Scientist: The target is the DUF6457 domain-containing protein from Actinomycetes.

Target sequence: MSDHDSVLQAWVFEVSQELGLTVETDVETLLDLAGTAAHAVVRPAAPLTTFLAGAALAQGRTLEEVVAAVERVVAARDSSSPDPH

Starting minibinder: MDDDDDDVDELLKIGDKLVDASIKEIKKNGAKNAKAMAVQSFISFYLGLYKFVLDDSDDDDDDDTEKKLEKVEKDFKKNLKKIIKAIEENKS

The predicted pose of the binder on its target:
Amino acid sequence: MSDHDSVLQAWVFEVSQELGLTVETDVETLLDLAGTAAHAVVRPAAPLTTFLAGAALAQGRTLEEVVAAVERVVAARDSSSPDPH
Amino acid sequence: MDDDDDDVDELLKIGDKLVDASIKEIKKNGAKNAKAMAVQSFISFYLGLYKFVLDDSDDDDDDDTEKKLEKVEKDFKKNLKKIIKAIEENKS
Repeated sequence: MSDHDSVLQAWVFEVSQELGLTVETDVETLLDLAGTAAHAVVRPAAPLTTFLAGAALAQGRTLEEVVAAVERVVAARDSSSPDPH
Repeated sequence: MDDDDDDVDELLKIGDKLVDASIKEIKKNGAKNAKAMAVQSFISFYLGLYKFVLDDSDDDDDDDTEKKLEKVEKDFKKNLKKIIKAIEENKS
């Protein structure tokens, strides 16, 4: 793990504690998901996808469920674009 | 004033709208029911925006990238304060 990833995980933990929340956030997985969305869709999809992931986690979904859902959407989009300009 | 700032500025504007929606949920459903969603989605958005800025510039040692990250951090702190205020005002 890079020092950068560790710093972000500590930041998330500290902010969550100040707000009185028990937030289990896997920063590495979220950043990987952001990269997946950016590559598969458009680069600005990265922050939008991680926003939706955070909302789903807060509703009780697991991060595994979120990743699988995003991968299914990406796969469906790749299958439906057989003719590139 | 450059084109690169427009992309980050547009995403920051989207972030402001998402924070506003989160605050509306806190006001509607109370902080106990909406706090986790608002905070967790807020933090996750800014993590993704941080990666967007780094990926937009392959080289993170230029001044333009640092200025974009400073904008993101400023906007993060501003909107965090708004969310905390909404939570405090809508406890229960």

All structures and effects on binding here are computed predictions, not measurements.

Would mutating the binder's alanine 36 to leucine and serine 44 to phenylalanine count as affinity maturation?

Colleague: Yes, predicted affinity improves. Ser44 rests against the target's Thr50 alone, whereas Phe44 keeps the main-chain hydrogen bond there and also reaches Thr25, Leu30, Ala53, Gly54 and Leu57. The ring probably fills a largely nonpolar hollow, though Leu36, settling against target Ala58, may contribute. This variant becomes the baseline for further mutations.

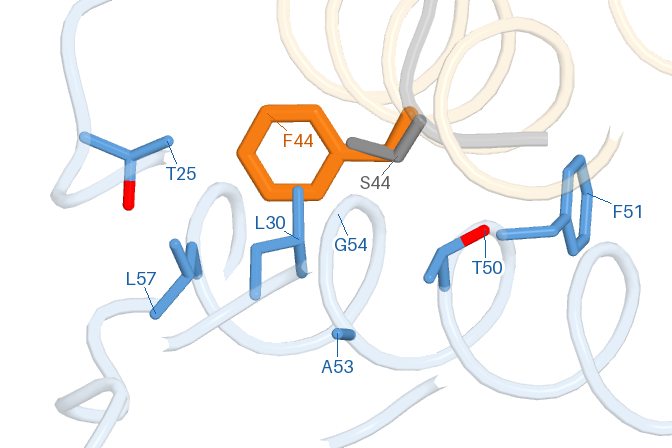
Serine 44 to phenylalanine near target Leu30, Thr50 and Gly54, with the old side chain gray, the new orange and target residues blue. Throughout, dashed lines are the polar contacts of just the one model drawn; the discussion ignores those that don't recur across predictions.

Scientist: True or false: with leucine 47 to isoleucine and leucine 80 to phenylalanine, the variant binds about as well as the baseline.

Colleague: False; it is predicted to bind worse, so the baseline stands. Ile47 gains the target's Leu31 but lets go of Leu8 and Val12, while Phe80 keeps target Val15 and loses Leu19. Both replacements are hydrophobic, so the trouble may be shape.

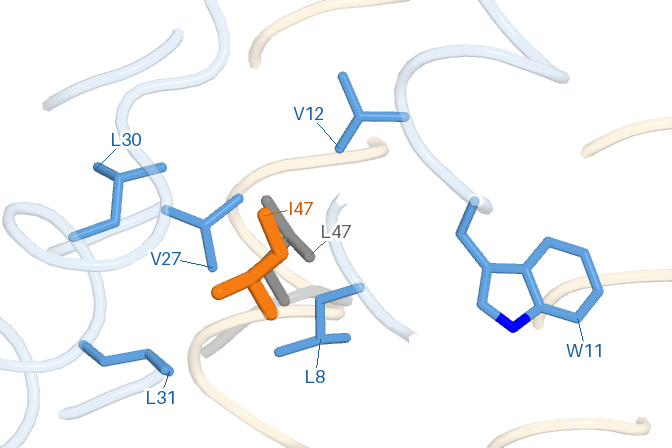
Leucine 47 to isoleucine among target Leu8, Val12, Leu30 and Leu31.

Scientist: Is binding up, down or flat after glutamine 40 to phenylalanine and phenylalanine 44 to glycine?

Colleague: Down, in the prediction, and neither is kept. Glycine retains the main-chain bond to target Thr50 but has no side chain to fill the hollow. Phe40 reaches target Ala58, yet cannot make glutamine's hydrogen bond to the Gly54 backbone.

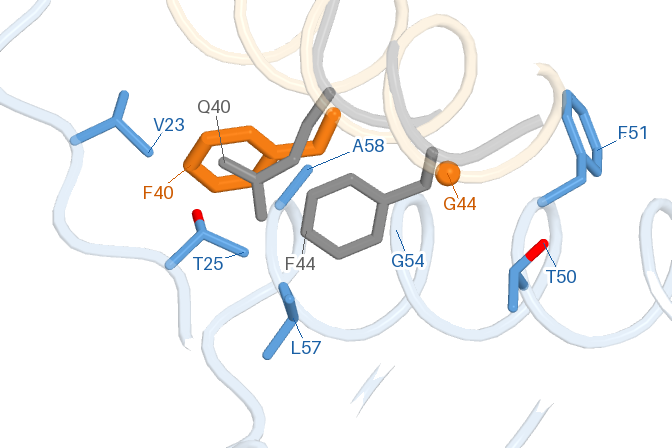
Glutamine 40 to phenylalanine and phenylalanine 44 to glycine, near target Thr50, Gly54 and Ala58.

Scientist: What is the verdict on methionine 37 to serine with phenylalanine 76 to leucine?

Colleague: Detrimental to predicted binding, so both are dropped. Met37 lies across the target's Ala55, Ala58 and Gln59, while serine only grazes Ala58. Leu76 holds target Trp11 but loses Val15. Either loss of nonpolar coverage could be responsible.

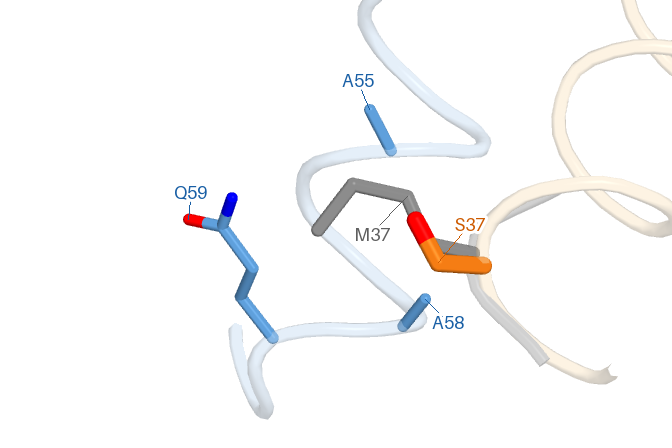
Methionine 37 to serine beside target Ala55, Ala58 and Gln59.

Scientist: Would serine 41 to alanine and phenylalanine 44 to serine mature affinity?

Colleague: No, modelled affinity erodes, and the baseline holds. Ser44 retreats to target Thr50, giving up the ring's other neighbors. Ala41 sits against target Phe51 and Ala55 without serine's hydrogen bonds to their backbones. As with glycine, emptying the hollow at binder position 44 looks costly.

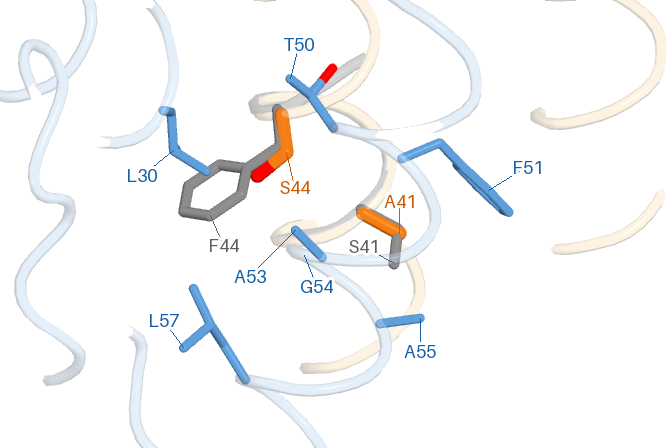
Serine 41 to alanine and phenylalanine 44 to serine, near target Thr50, Phe51 and Ala55.

Scientist: Suppose I claim that leucine 36 to glutamate, valine 39 to leucine and isoleucine 43 to leucine leave binding about equal. True or false?

Colleague: False; predicted binding is better, and all three enter the baseline. Leu43 trades the target's Val12 and Val23 for Trp11, keeping Val15. Leu39 retains target Leu21 but not Leu19, and Glu36 eases off target Ala58. Tryptophan's broad ring may suit leucine, but these mixed changes offer no clear explanation.

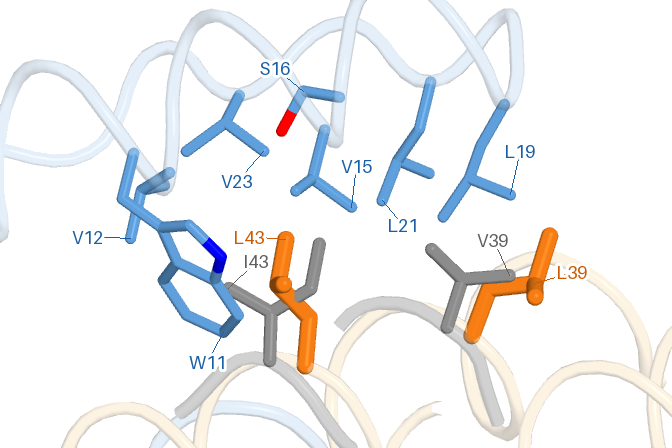
Valine 39 to leucine and isoleucine 43 to leucine, near target Trp11, Val15 and Leu21.

Scientist: Up, down or flat for aspartate 4 to leucine with phenylalanine 52 to methionine?

Colleague: Up, by prediction, making this the baseline. Leu4 replaces a salt bridge to target Arg43 with nonpolar contact, and the binder's Asp7 takes over the charge pairing. Met52 stays on Arg43 while shifting from target Pro44 to Pro47, and the backbone of binder Asp3 also bonds to Arg43. The arrangement plausibly suits both arginine's hydrocarbon stem and its charged tip.

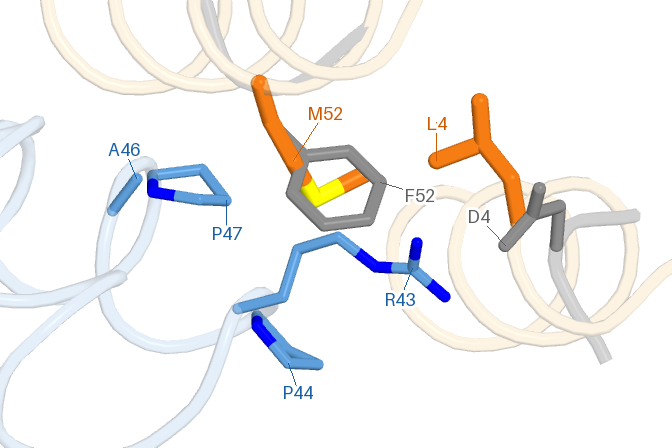
Aspartate 4 to leucine and phenylalanine 52 to methionine, around target Arg43, Pro44 and Pro47.

Scientist: Your verdict on leucine 39 to arginine, aspartate 60 to asparagine and isoleucine 84 to valine?

Colleague: Neutral in the prediction, so none is adopted. Arg39 adds a hydrogen bond to the target's Leu19 backbone, but Asn60 loses aspartate's bond to target His4. Val84, like isoleucine, only skims Leu19. Gain and loss may cancel.

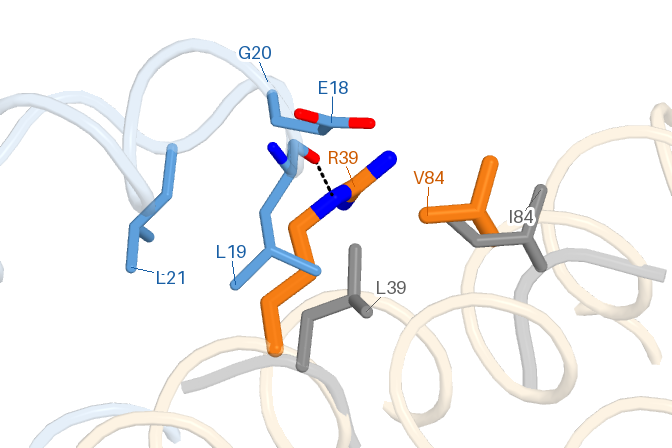
Leucine 39 to arginine and isoleucine 84 to valine, near target Leu19 and Leu21.

Scientist: Is methionine 1 to serine with isoleucine 84 to leucine an affinity-maturing change?

Colleague: Yes, computed affinity rises, and both carry forward. Leu84 nestles against target Leu19, which isoleucine hardly reaches, perhaps because leucine branches farther from the backbone. Binder position 1 has no lasting target contact either way, so contacts cannot explain any share it has.

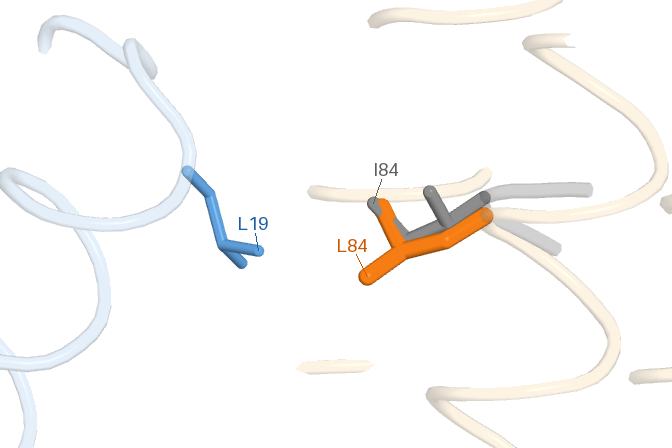
Isoleucine 84 to leucine beside target Leu19.

Scientist: True or false: lysine 51 to isoleucine with aspartate 56 to tryptophan roughly matches the baseline.

Colleague: False; it is expected to bind far worse and is discarded. Lys51 forms a salt bridge with target Asp5, and Asp56 with target Arg43, and both bridges vanish. Ile51 still touches target Leu8 and Leu31, and Trp56 spreads over target Ala38, His39 and Arg43, but that apparently cannot replace the paired charges.

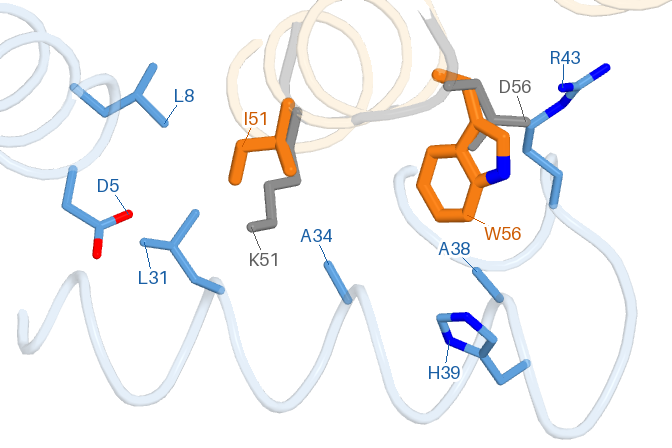
Lysine 51 to isoleucine and aspartate 56 to tryptophan, near target Asp5, Leu31 and Arg43.

Scientist: Does binding go up, down or stay flat with leucine 11, lysine 51 and leucine 54 all mutated to phenylalanine?

Colleague: Far down, as modelled, so the baseline stays. Phe51 abandons the target's Asp5, Leu8 and Leu31 for Ala34, Gly35 and Ala46. Phe54 loses target Leu8, while Phe11 keeps leucine's partners. Both steep declines involve removing Lys51, which implicates it without isolating it.

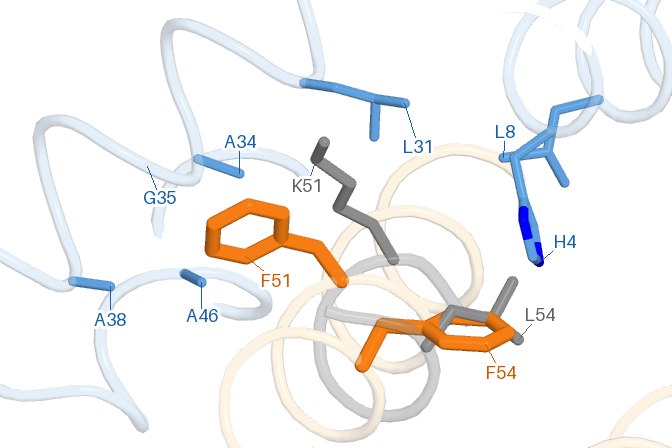
Lysine 51 and leucine 54 to phenylalanine, near target His4, Leu8 and Ala34.

Scientist: And the verdict on aspartate 7 to glutamate with leucine 80 to histidine?

Colleague: Predicted to be detrimental, and not retained. Glu7 preserves the salt bridge to target Arg43, and His80 still meets target Leu19, so their own contacts explain little. Binder Asp3 does lose its backbone bond to Arg43, and polar histidine may be a poorer neighbor for Leu19.

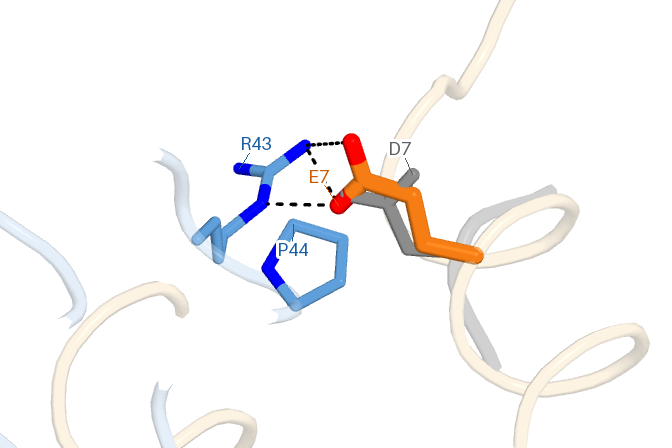
Aspartate 7 to glutamate beside target Arg43 and Pro44.

Scientist: Does affinity mature with phenylalanine 45 to leucine and leucine 49 to methionine?

Colleague: No, predicted affinity stays flat, and the baseline is unchanged. Leu45 covers target Pro47 and Phe51 as the ring does, and Met49 keeps Pro47. This patch seems to accept different hydrophobic shapes.

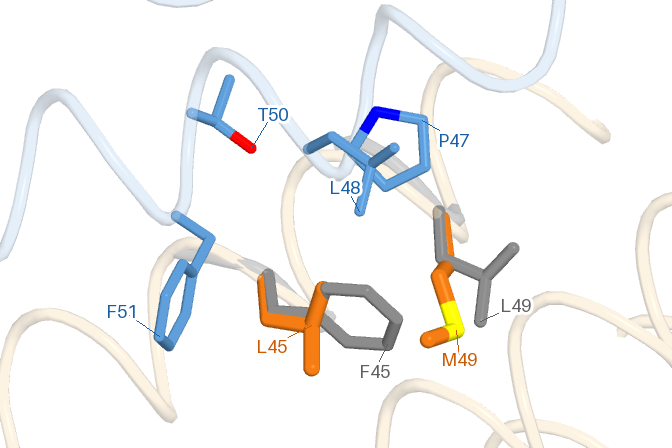
Phenylalanine 45 to leucine and leucine 49 to methionine, near target Pro47 and Phe51.

Scientist: My claim is that serine 1 to asparagine with leucine 4 to isoleucine binds much like the baseline. True or false?

Colleague: True, they are predicted to bind about equally, so the baseline remains. Binder position 1 still has no stable partner, and either isomer at position 4 leans on target Arg43.

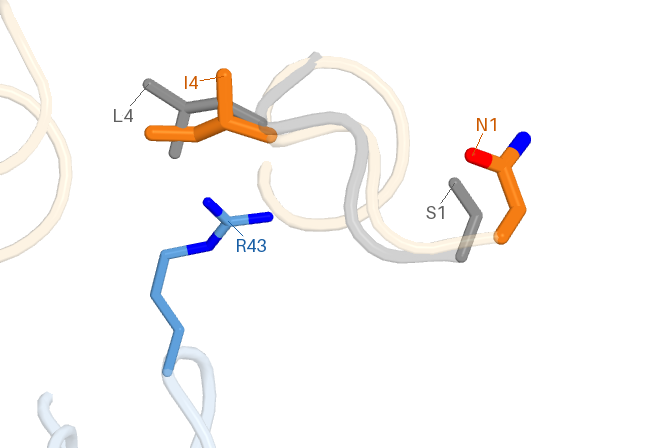
Serine 1 to asparagine and leucine 4 to isoleucine, with target Arg43.

Scientist: Up, down or flat after leucine 11 to alanine and leucine 54 to glutamate?

Colleague: Predicted binding goes down, and the variant is set aside. Leu11 spans the target's Pro44, Pro47 and Leu48, whereas alanine just brushes Pro47. Charged Glu54 gives up leucine's hold on target His4 and Leu8. This pair alone cannot show which loss matters.

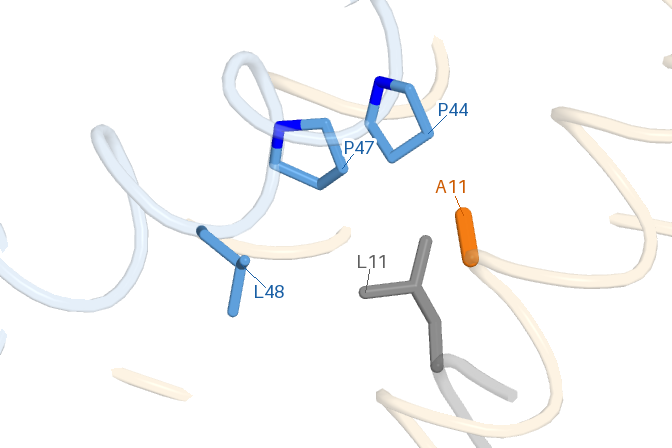
Leucine 11 to alanine near target Pro44, Pro47 and Leu48.

Scientist: How do you judge glutamine 40 to methionine with leucine 84 to tyrosine?

Colleague: Neutral for computed binding, so neither stays. Met40 exchanges the hydrogen bond to target Gly54 for added contact with Leu21 and Ala58. Tyr84 remains on target Leu19 and bonds to its backbone, which may help balance the exchange.

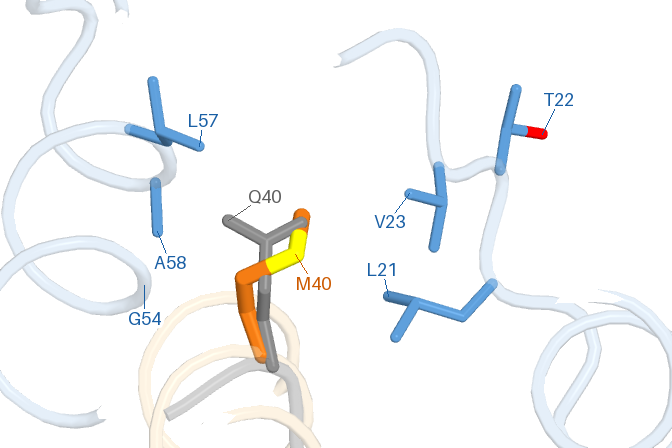
Glutamine 40 to methionine among target Leu21, Gly54 and Ala58.

Scientist: Would serine 1 to histidine with leucine 18 to glycine be affinity-maturing?

Colleague: No, expected affinity falls, and both are left behind. Binder position 1 remains disengaged, while Gly18 loses leucine's contact with target Phe51. Uncovering that ring is the likelier cause, and glycine may also loosen the binder's first helix.

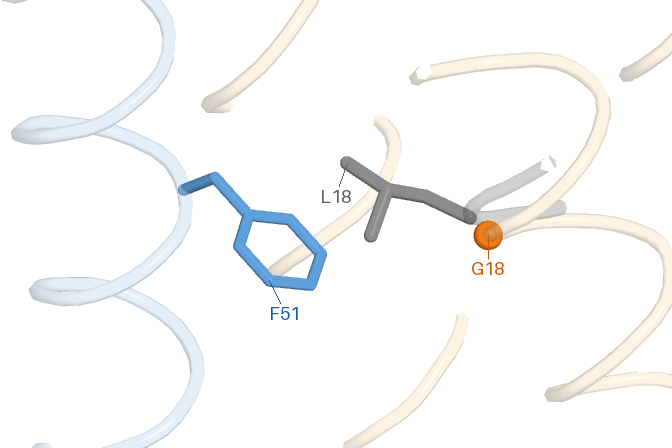
Leucine 18 to glycine beside target Phe51.

Scientist: True or false: leucine 11 to alanine with leucine 84 to methionine leaves binding about the same.

Colleague: False; it is predicted to bind better and becomes the baseline. Ala11 largely withdraws from target Pro44, Pro47 and Leu48, and Met84 from target Leu19, so their own contacts don't explain the gain. Neighbors may compensate: binder Asp7, Glu10 and Phe45 gain contact with target Arg43, Pro44 and Leu48, respectively. This suggests that Glu54 is the liability in the earlier Ala11 variant.

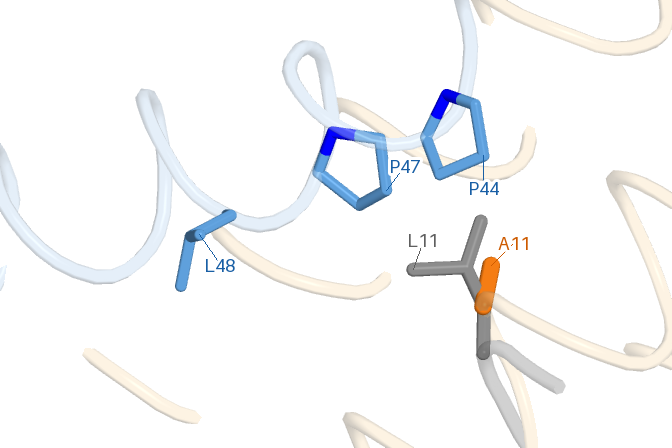
Leucine 11 to alanine facing target Pro44, Pro47 and Leu48.

Scientist: Which design is best overall?

Colleague: That last variant, which is predicted to bind far better than the starting design and has a confidently modelled interface.

Its sequence: SDDLDDDVDEALKIGDKLVDASIKEIKKNGAKNAKEMALQSFLFFYLGLYKMVLDDSDDDDDDDTEKKLEKVEKDFKKNLKKIMKAIEENKS

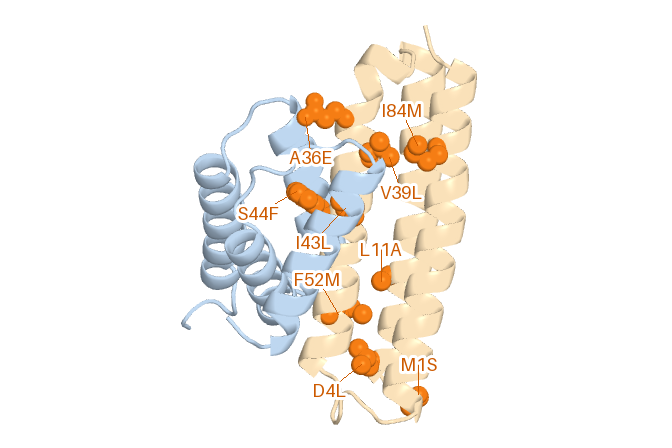
The final complex, with the target pale blue, the binder pale orange and side chains that differ from the start as orange spheres.

Scientist: So what does this target want from a binder?

Colleague: The predictions favor a hydrophobic face on the binder's second helix, with matched charges toward its end. Because the mutations come in groups, individual roles are inferred. At the center, a large nonpolar side chain, Phe44, fills the space between target Leu30, Thr50 and Gly54. Binder Leu43 and Leu47 cover the target's nonpolar surface around Leu8, Trp11 and Leu30, while Met37 supplies the length to span target Ala55 to Gln59. Binder Leu54 covers target His4 and Leu8, and from the flanking helices Leu18, Phe76 and Leu80 meet target Phe51, Trp11 and Leu19, respectively.

The favored charges are a positive Lys51 opposite target Asp5, and acidic residues at binder positions 7 and 56 around target Arg43, with an aliphatic residue at position 4 alongside. Binder positions 1, 11, 39, 45, 49 and 84 appear more forgiving. The predictions argue against shrinking binder residues 18, 37 or 44, against placing a negative charge at 54, and above all against trading the salt bridges at 51 and 56 for hydrophobic bulk.